Researcher: A phenylalanine sits near the end of a helix in our target, a Penicillium aminoglycoside phosphotransferase domain-containing protein. The binder is a nanobody, numbered sequentially along its chain.

The target sequence is: MTKFSSIAENLPDESVREMNFLDSSFFKEPSKSLPTPAQVRALSTDIHANPQPQPVVFEECEVFVKFGPYVTVAEAQCLWMIKRTFGNEIPVPEIFGWRVDEENYVFLYMELIQGQTLQDGWNELDS

The starting nanobody is: QVQLQESGGGLVQPGGSLRLSCAASGSVGGINIMGWYRQAPGKQREPVAISANGDITKYAEPVKGRFTISRDNAQNKVYLQMNSLKPEDTAVYYCWLFEFDTLRGSWGQGTQVTVSS

Backbone model:
Amino acid sequence: MTKFSSIAENLPDESVREMNFLDSSFFKEPSKSLPTPAQVRALSTDIHANPQPQPVVFEECEVFVKFGPYVTVAEAQCLWMIKRTFGNEIPVPEIFGWRVDEENYVFLYMELIQGQTLQDGWNELDS
Amino acid sequence: QVQLQESGGGLVQPGGSLRLSCAASGSVGGINIMGWYRQAPGKQREPVAISANGDITKYAEPVKGRFTISRDNAQNKVYLQMNSLKPEDTAVYYCWLFEFDTLRGSWGQGTQVTVSS
């Protein structure tokens, strides 16, 4: 059976409800913690009233949070695999972790890219 | 909200070929990555190939040289040409889209590919 040879055989365990990617840039400072789901929801409309909430930005710690009933941990696994497989060859955000709250809503925590679109990053790779 | 629909899966003999298609419906704005993931029975989902704006493509090592990803940007479609298929390529293949402006990822429903004699 052929395995994906450039990536470890084990994807991040999707059953984990509080995932921290400790080797990511966010956790280079060991005392840092990701904003909680409660903190994220406090800055947004009620998920029950808006099941596709706008992502929340925490500018001070430079974290972008995507969340809601249609968000899945599989999306975080995909971003994680892309970054590990292709490194900086593909300018996608670094994934820092995820949370699944008591209502089973998923919160994805990733790098906030400021001042430049990802398109500009793609154009620089091509040059 | 973007919806993705895969097609082109099926049963093929080892050494054979299949071409997968994926169409994005709904409003797809800005720059995006489209690609393919697969999940074999009892296995975790794994990346296969990605394409950004038609100029940048990347492949997972097990499929390099055998699979080719391509895009039709005008129709927001992505294709996966799978040649020299092996039994270990048997999986459900999922289309994936990542929108840079919104940092949203979207998944298709999957299409079954079975490589068996």

Modeller: That residue is the target's F86. All the structures and binding effects we discuss come from computation, not measurement.

Researcher: What does N to V at position 53, in CDR2, do?

Modeller: The binder's N53 has no consistent partner on the target. With valine, predicted binding is weaker, so the parent sequence stays. The variant cannot be placed reliably, leaving the cause unclear.

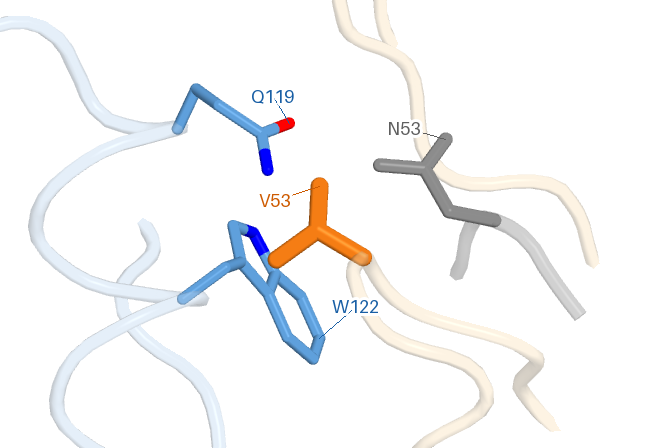
N to V at position 53 near target Q119 and W122, overlaid on the earlier pose, with the old side chain gray, the new orange and target residues blue. Dashes in these pictures mark polar contacts in a single prediction; the text counts only contacts that most of the models share.

Researcher: And I to R at position 56, also in CDR2?

Modeller: The isoleucine rests against target W122. The modelled interaction gets stronger, and this becomes the parent sequence. Arginine hydrogen-bonds to the backbone of target E89, while binder Y37 gains contact with target M81. A polar side chain may suit this loop edge, though the bond itself need not be the cause.

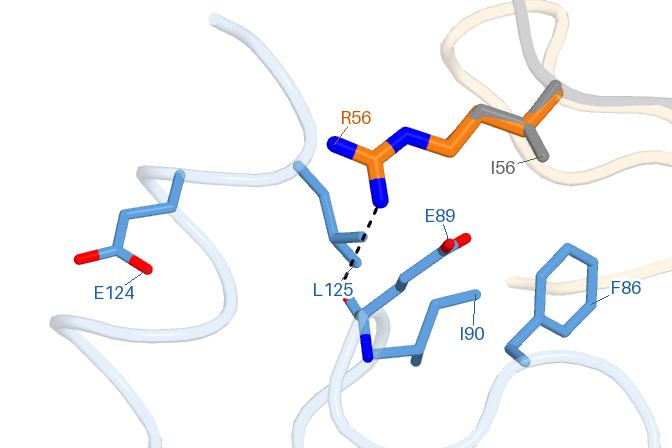
I to R at position 56 near target F86, E89 and I90, with the old binder overlaid on the new pose.

Researcher: What about D to R at position 101, in CDR3?

Modeller: The aspartate makes no lasting contact. Reversing its charge is predicted to be harmless, but no gain, and is not kept. Binder N53 now meets target W122, yet the arginine finds no partner, probably explaining the indifference.

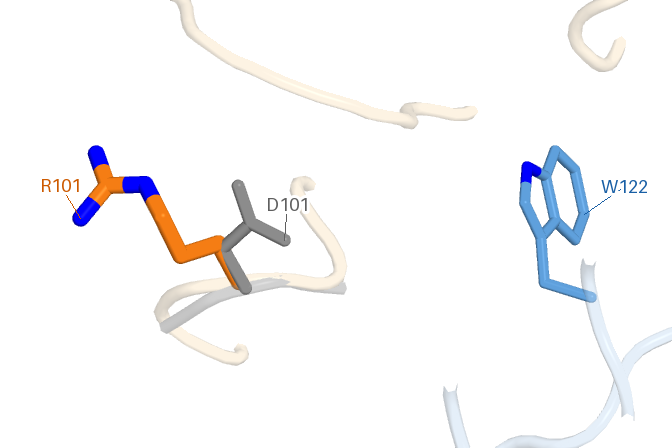
D to R at position 101, with target W122.

Researcher: Suppose we take N to R at position 53.

Modeller: The asparagine has no regular contact to give up. Predicted binding is about the same, so the parent sequence stands. Arginine only grazes target W122 and D126, apparently too lightly to matter.

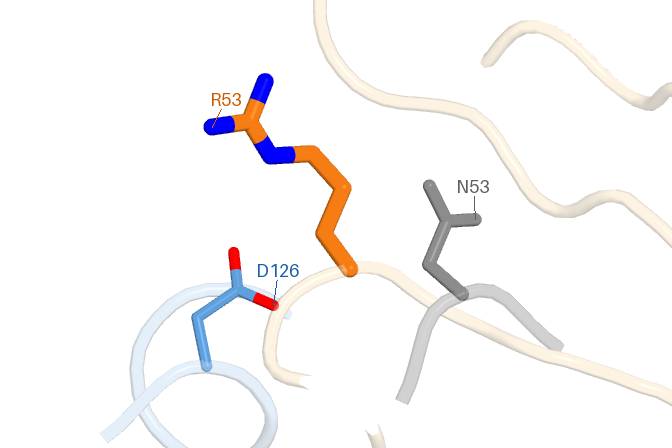
N to R at position 53, with target D126.

Researcher: How does CDR3 take F to Y at position 98, F to P at position 100 and L to F at position 103 together?

Modeller: Binder F98 lies against target C78, L79 and I82, and F100 against I90, V92 and W122. Binder L103 touches target P93 and forms a backbone hydrogen bond to K66. The modelled interaction is essentially unchanged, and none is kept. The binder repositions, with Y98 on target P93, P100 on L118, and F103 on F64 and L118, still bonded to K66. It seems to trade one set of hydrophobic contacts for another.

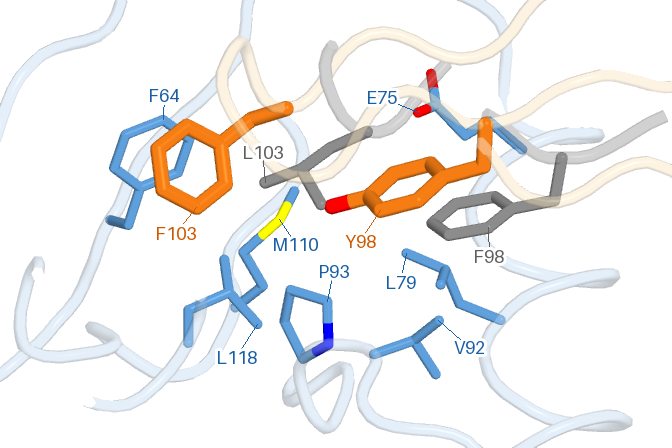
L to F at position 103 and F to Y at position 98, near target F64, L79, P93 and L118.

Researcher: What happens with I to R at position 31, in CDR1?

Modeller: The isoleucine leans on target W122. The change is predicted to be harmless, without benefit, and is left behind. Arginine keeps that contact and hydrogen-bonds to target Q119, perhaps gaining little because water competes for such bonds.

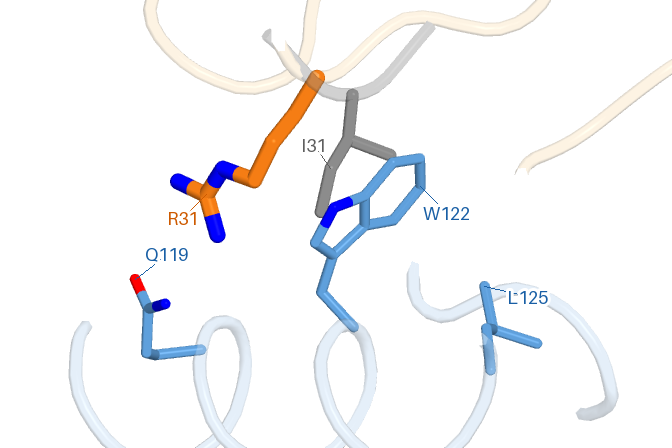
I to R at position 31, with target Q119, W122 and L125.

Researcher: And D to Y at position 101?

Modeller: The aspartate is unengaged in the parent sequence. Predicted binding holds level, so it stays. Tyrosine merely brushes target L118, suggesting again that this position lies outside the working interface.

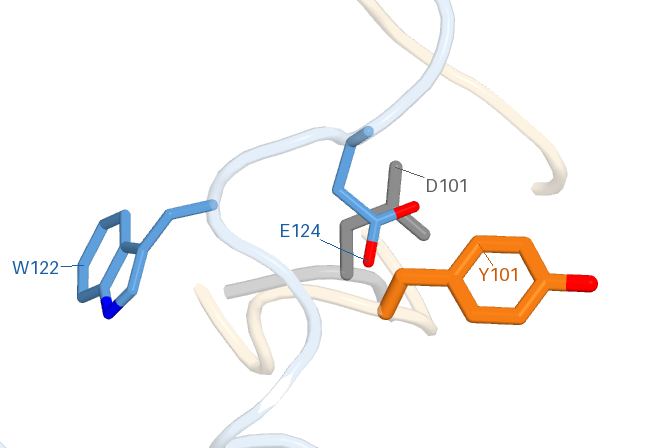
D to Y at position 101, with target W122 and E124.

Researcher: Consider I to P at position 31, K to R at position 58 and F to T at position 100.

Modeller: Binder I31 touches target W122, K58 in CDR2 lies along T85 and F86, and F100 covers I90, V92 and W122. Together the changes are predicted to be helpful, giving a new parent sequence. The binder settles differently: P31 loses contact, T100 keeps only target V92, and R58 adds a salt bridge to E89 while retaining T85 and F86. Framework P47 gains target I7, A8 and N10. The new seating or the salt bridge may help, but no single change can take the credit.

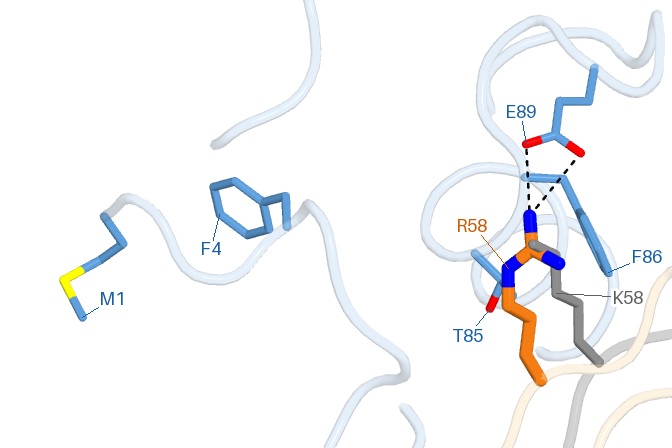
K to R at position 58, with target T85, F86 and E89.

Researcher: What of A to I at position 52, D to S at position 101 and R to N at position 104?

Modeller: Binder A52, in CDR2, sits against target F86. In CDR3, D101 is unengaged and R104 skims target K66 and E75. The modelled interaction gets weaker, and all are dropped. I52 meets target I90 instead of F86, while S101 and N104 engage no more than before. Binder I33 loses target I90, and P47 loses N10 and L11. Extra bulk at 52 could disturb the fit, but the changes are not separated.

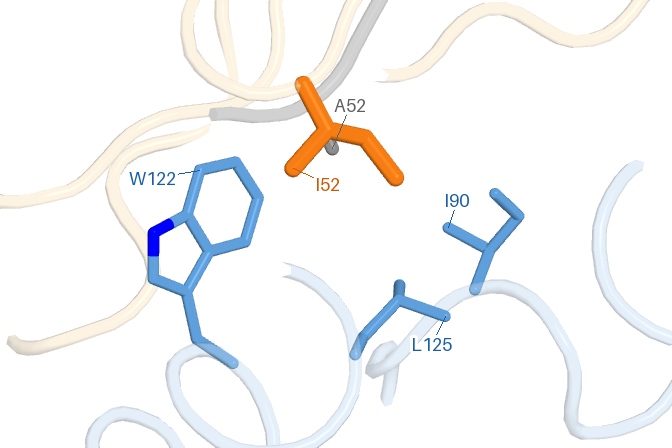
A to I at position 52 near target I90, W122 and L125, with the old binder overlaid on the new pose.

Researcher: How about G to L at position 105, in CDR3?

Modeller: The glycine makes only faint contact with target E75. Predicted binding is much stronger, and leucine joins the parent sequence. It nestles against target A74, E75 and C78, with a backbone hydrogen bond to E75. Elsewhere, binder Y37 regains target M81, R45 hydrogen-bonds to Q77, and Y59 pairs backbones with I7. Leucine probably covers helix surface that glycine leaves bare, steadying the wider interface.

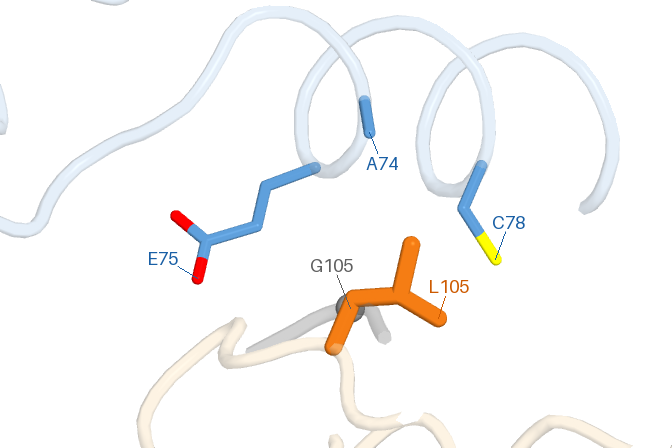
G to L at position 105, with target A74, E75 and C78.

Researcher: What does R to F at position 58 do?

Modeller: The arginine touches target S5, I7, T85 and F86 and forms the salt bridge with E89. The change is predicted to be very harmful, so arginine stays. Phenylalanine contacts target F4, T85 and F86 but cannot pair with E89. The binder moves, its R45 losing target Q77 and its P47 and I50 losing I7. This spot likely prefers a flexible, positive side chain to a rigid ring.

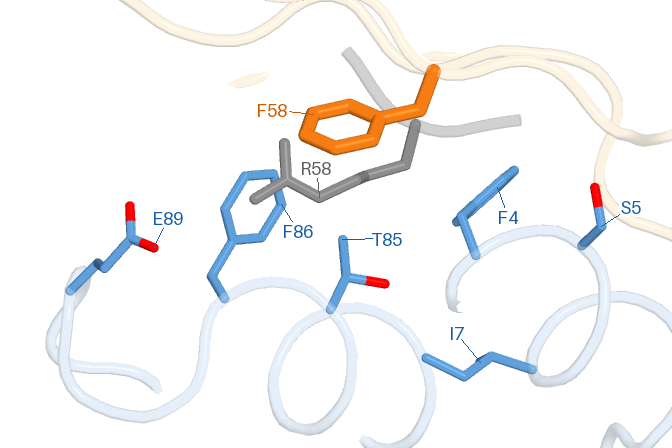
R to F at position 58, with target F4, I7, T85, F86 and E89.

Researcher: And L to R at position 105?

Modeller: The leucine lies on target A74, E75 and C78, its backbone bonded to E75. With arginine the modelled interaction gets weaker, so leucine remains. Arginine touches the same residues and hydrogen-bonds to target T72, but the backbone bond disappears and the binder is displaced, its R45 losing target Q77. A compact hydrophobic group seems to fit better, despite the acidic neighbor.

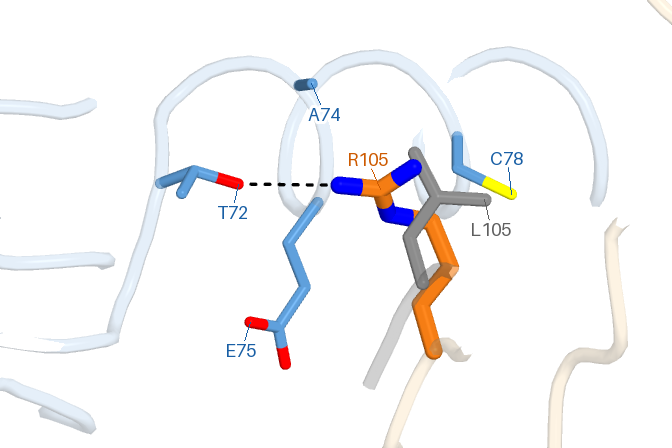
L to R at position 105, with target T72, A74, E75 and C78.

Researcher: What about N to R at position 53, R to K at position 58 and T to L at position 100?

Modeller: Binder N53 is unengaged, R58 spans target S5, I7, T85, F86 and E89, and T100 touches V92. Predicted binding hardly differs, and the parent sequence stands. R53 forms a salt bridge with target D126, and L100 meets W122. K58 retains target I7, T85 and F86 and bonds to the backbone of F4, without the E89 bridge. Gains may offset losses, or that bridge may be dispensable.

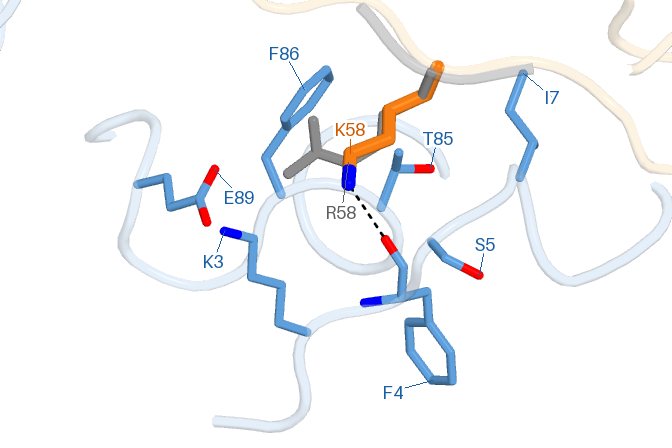
R to K at position 58, with target F4, I7, T85, F86 and E89.

Researcher: How does Y to S at position 59, in CDR2, fare?

Modeller: The tyrosine's backbone hydrogen-bonds to that of target I7. Serine is predicted to be harmless, though no improvement, and is not adopted. It only skirts target S5, S6 and I7, so neither the ring nor that bond appears essential.

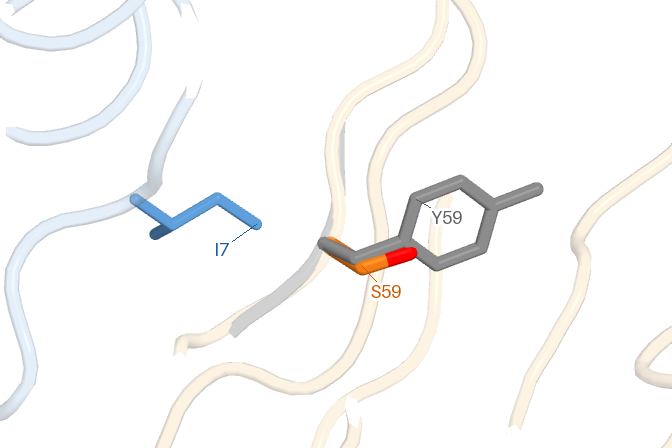
Y to S at position 59, with target I7.

Researcher: And R to T at position 56?

Modeller: The arginine bonds to the backbone of target E89. The modelled interaction stays about level, and arginine is retained. Threonine rests on target F86 instead, suggesting that the bond is replaceable.

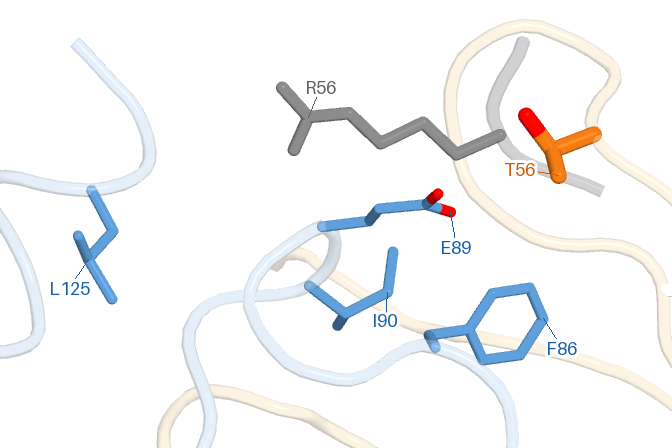
R to T at position 56, with target F86, E89 and I90.

Researcher: Which design comes out best overall?

Modeller: The one carrying P31, R56, R58, T100 and L105, whose predicted binding is much stronger than at the start, with a confidently modelled interface.

Its sequence is: QVQLQESGGGLVQPGGSLRLSCAASGSVGGPNIMGWYRQAPGKQREPVAISANGDRTRYAEPVKGRFTISRDNAQNKVYLQMNSLKPEDTAVYYCWLFETDTLRLSWGQGTQVTVSS

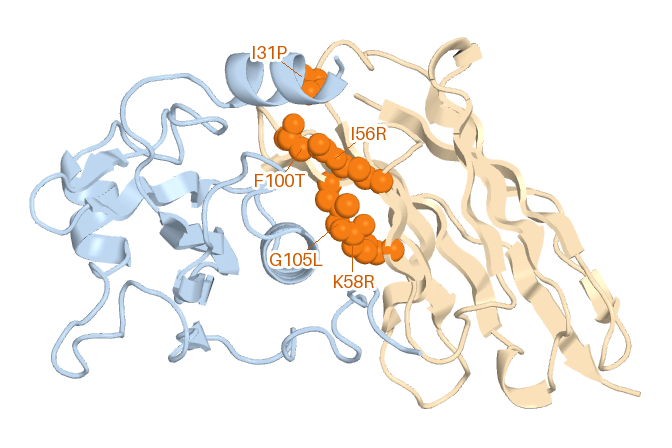
The final complex, with the target pale blue, the binder pale orange and side chains that differ from the start as orange spheres.

Researcher: So what does this target want from a binder?

Modeller: The predictions favor hydrophobic cover along the target helix from A74 to F86, supplied by binder Y37, P47, I50, A52, W96, F98 and especially leucine at 105. They favor a flexible, positive residue at 58, beside target T85, F86 and E89, and accept polar arginine or threonine at 56. The best model also has binder R45 pairing with target E14 and Q77, and L103 bonded through its backbone to K66 while touching P93 and M110.

They argue against phenylalanine at 58, glycine or arginine at 105, valine at 53 and, less certainly, bulk at 52. Reaching for extra contacts from 31, 53 or 101 brings no predicted gain.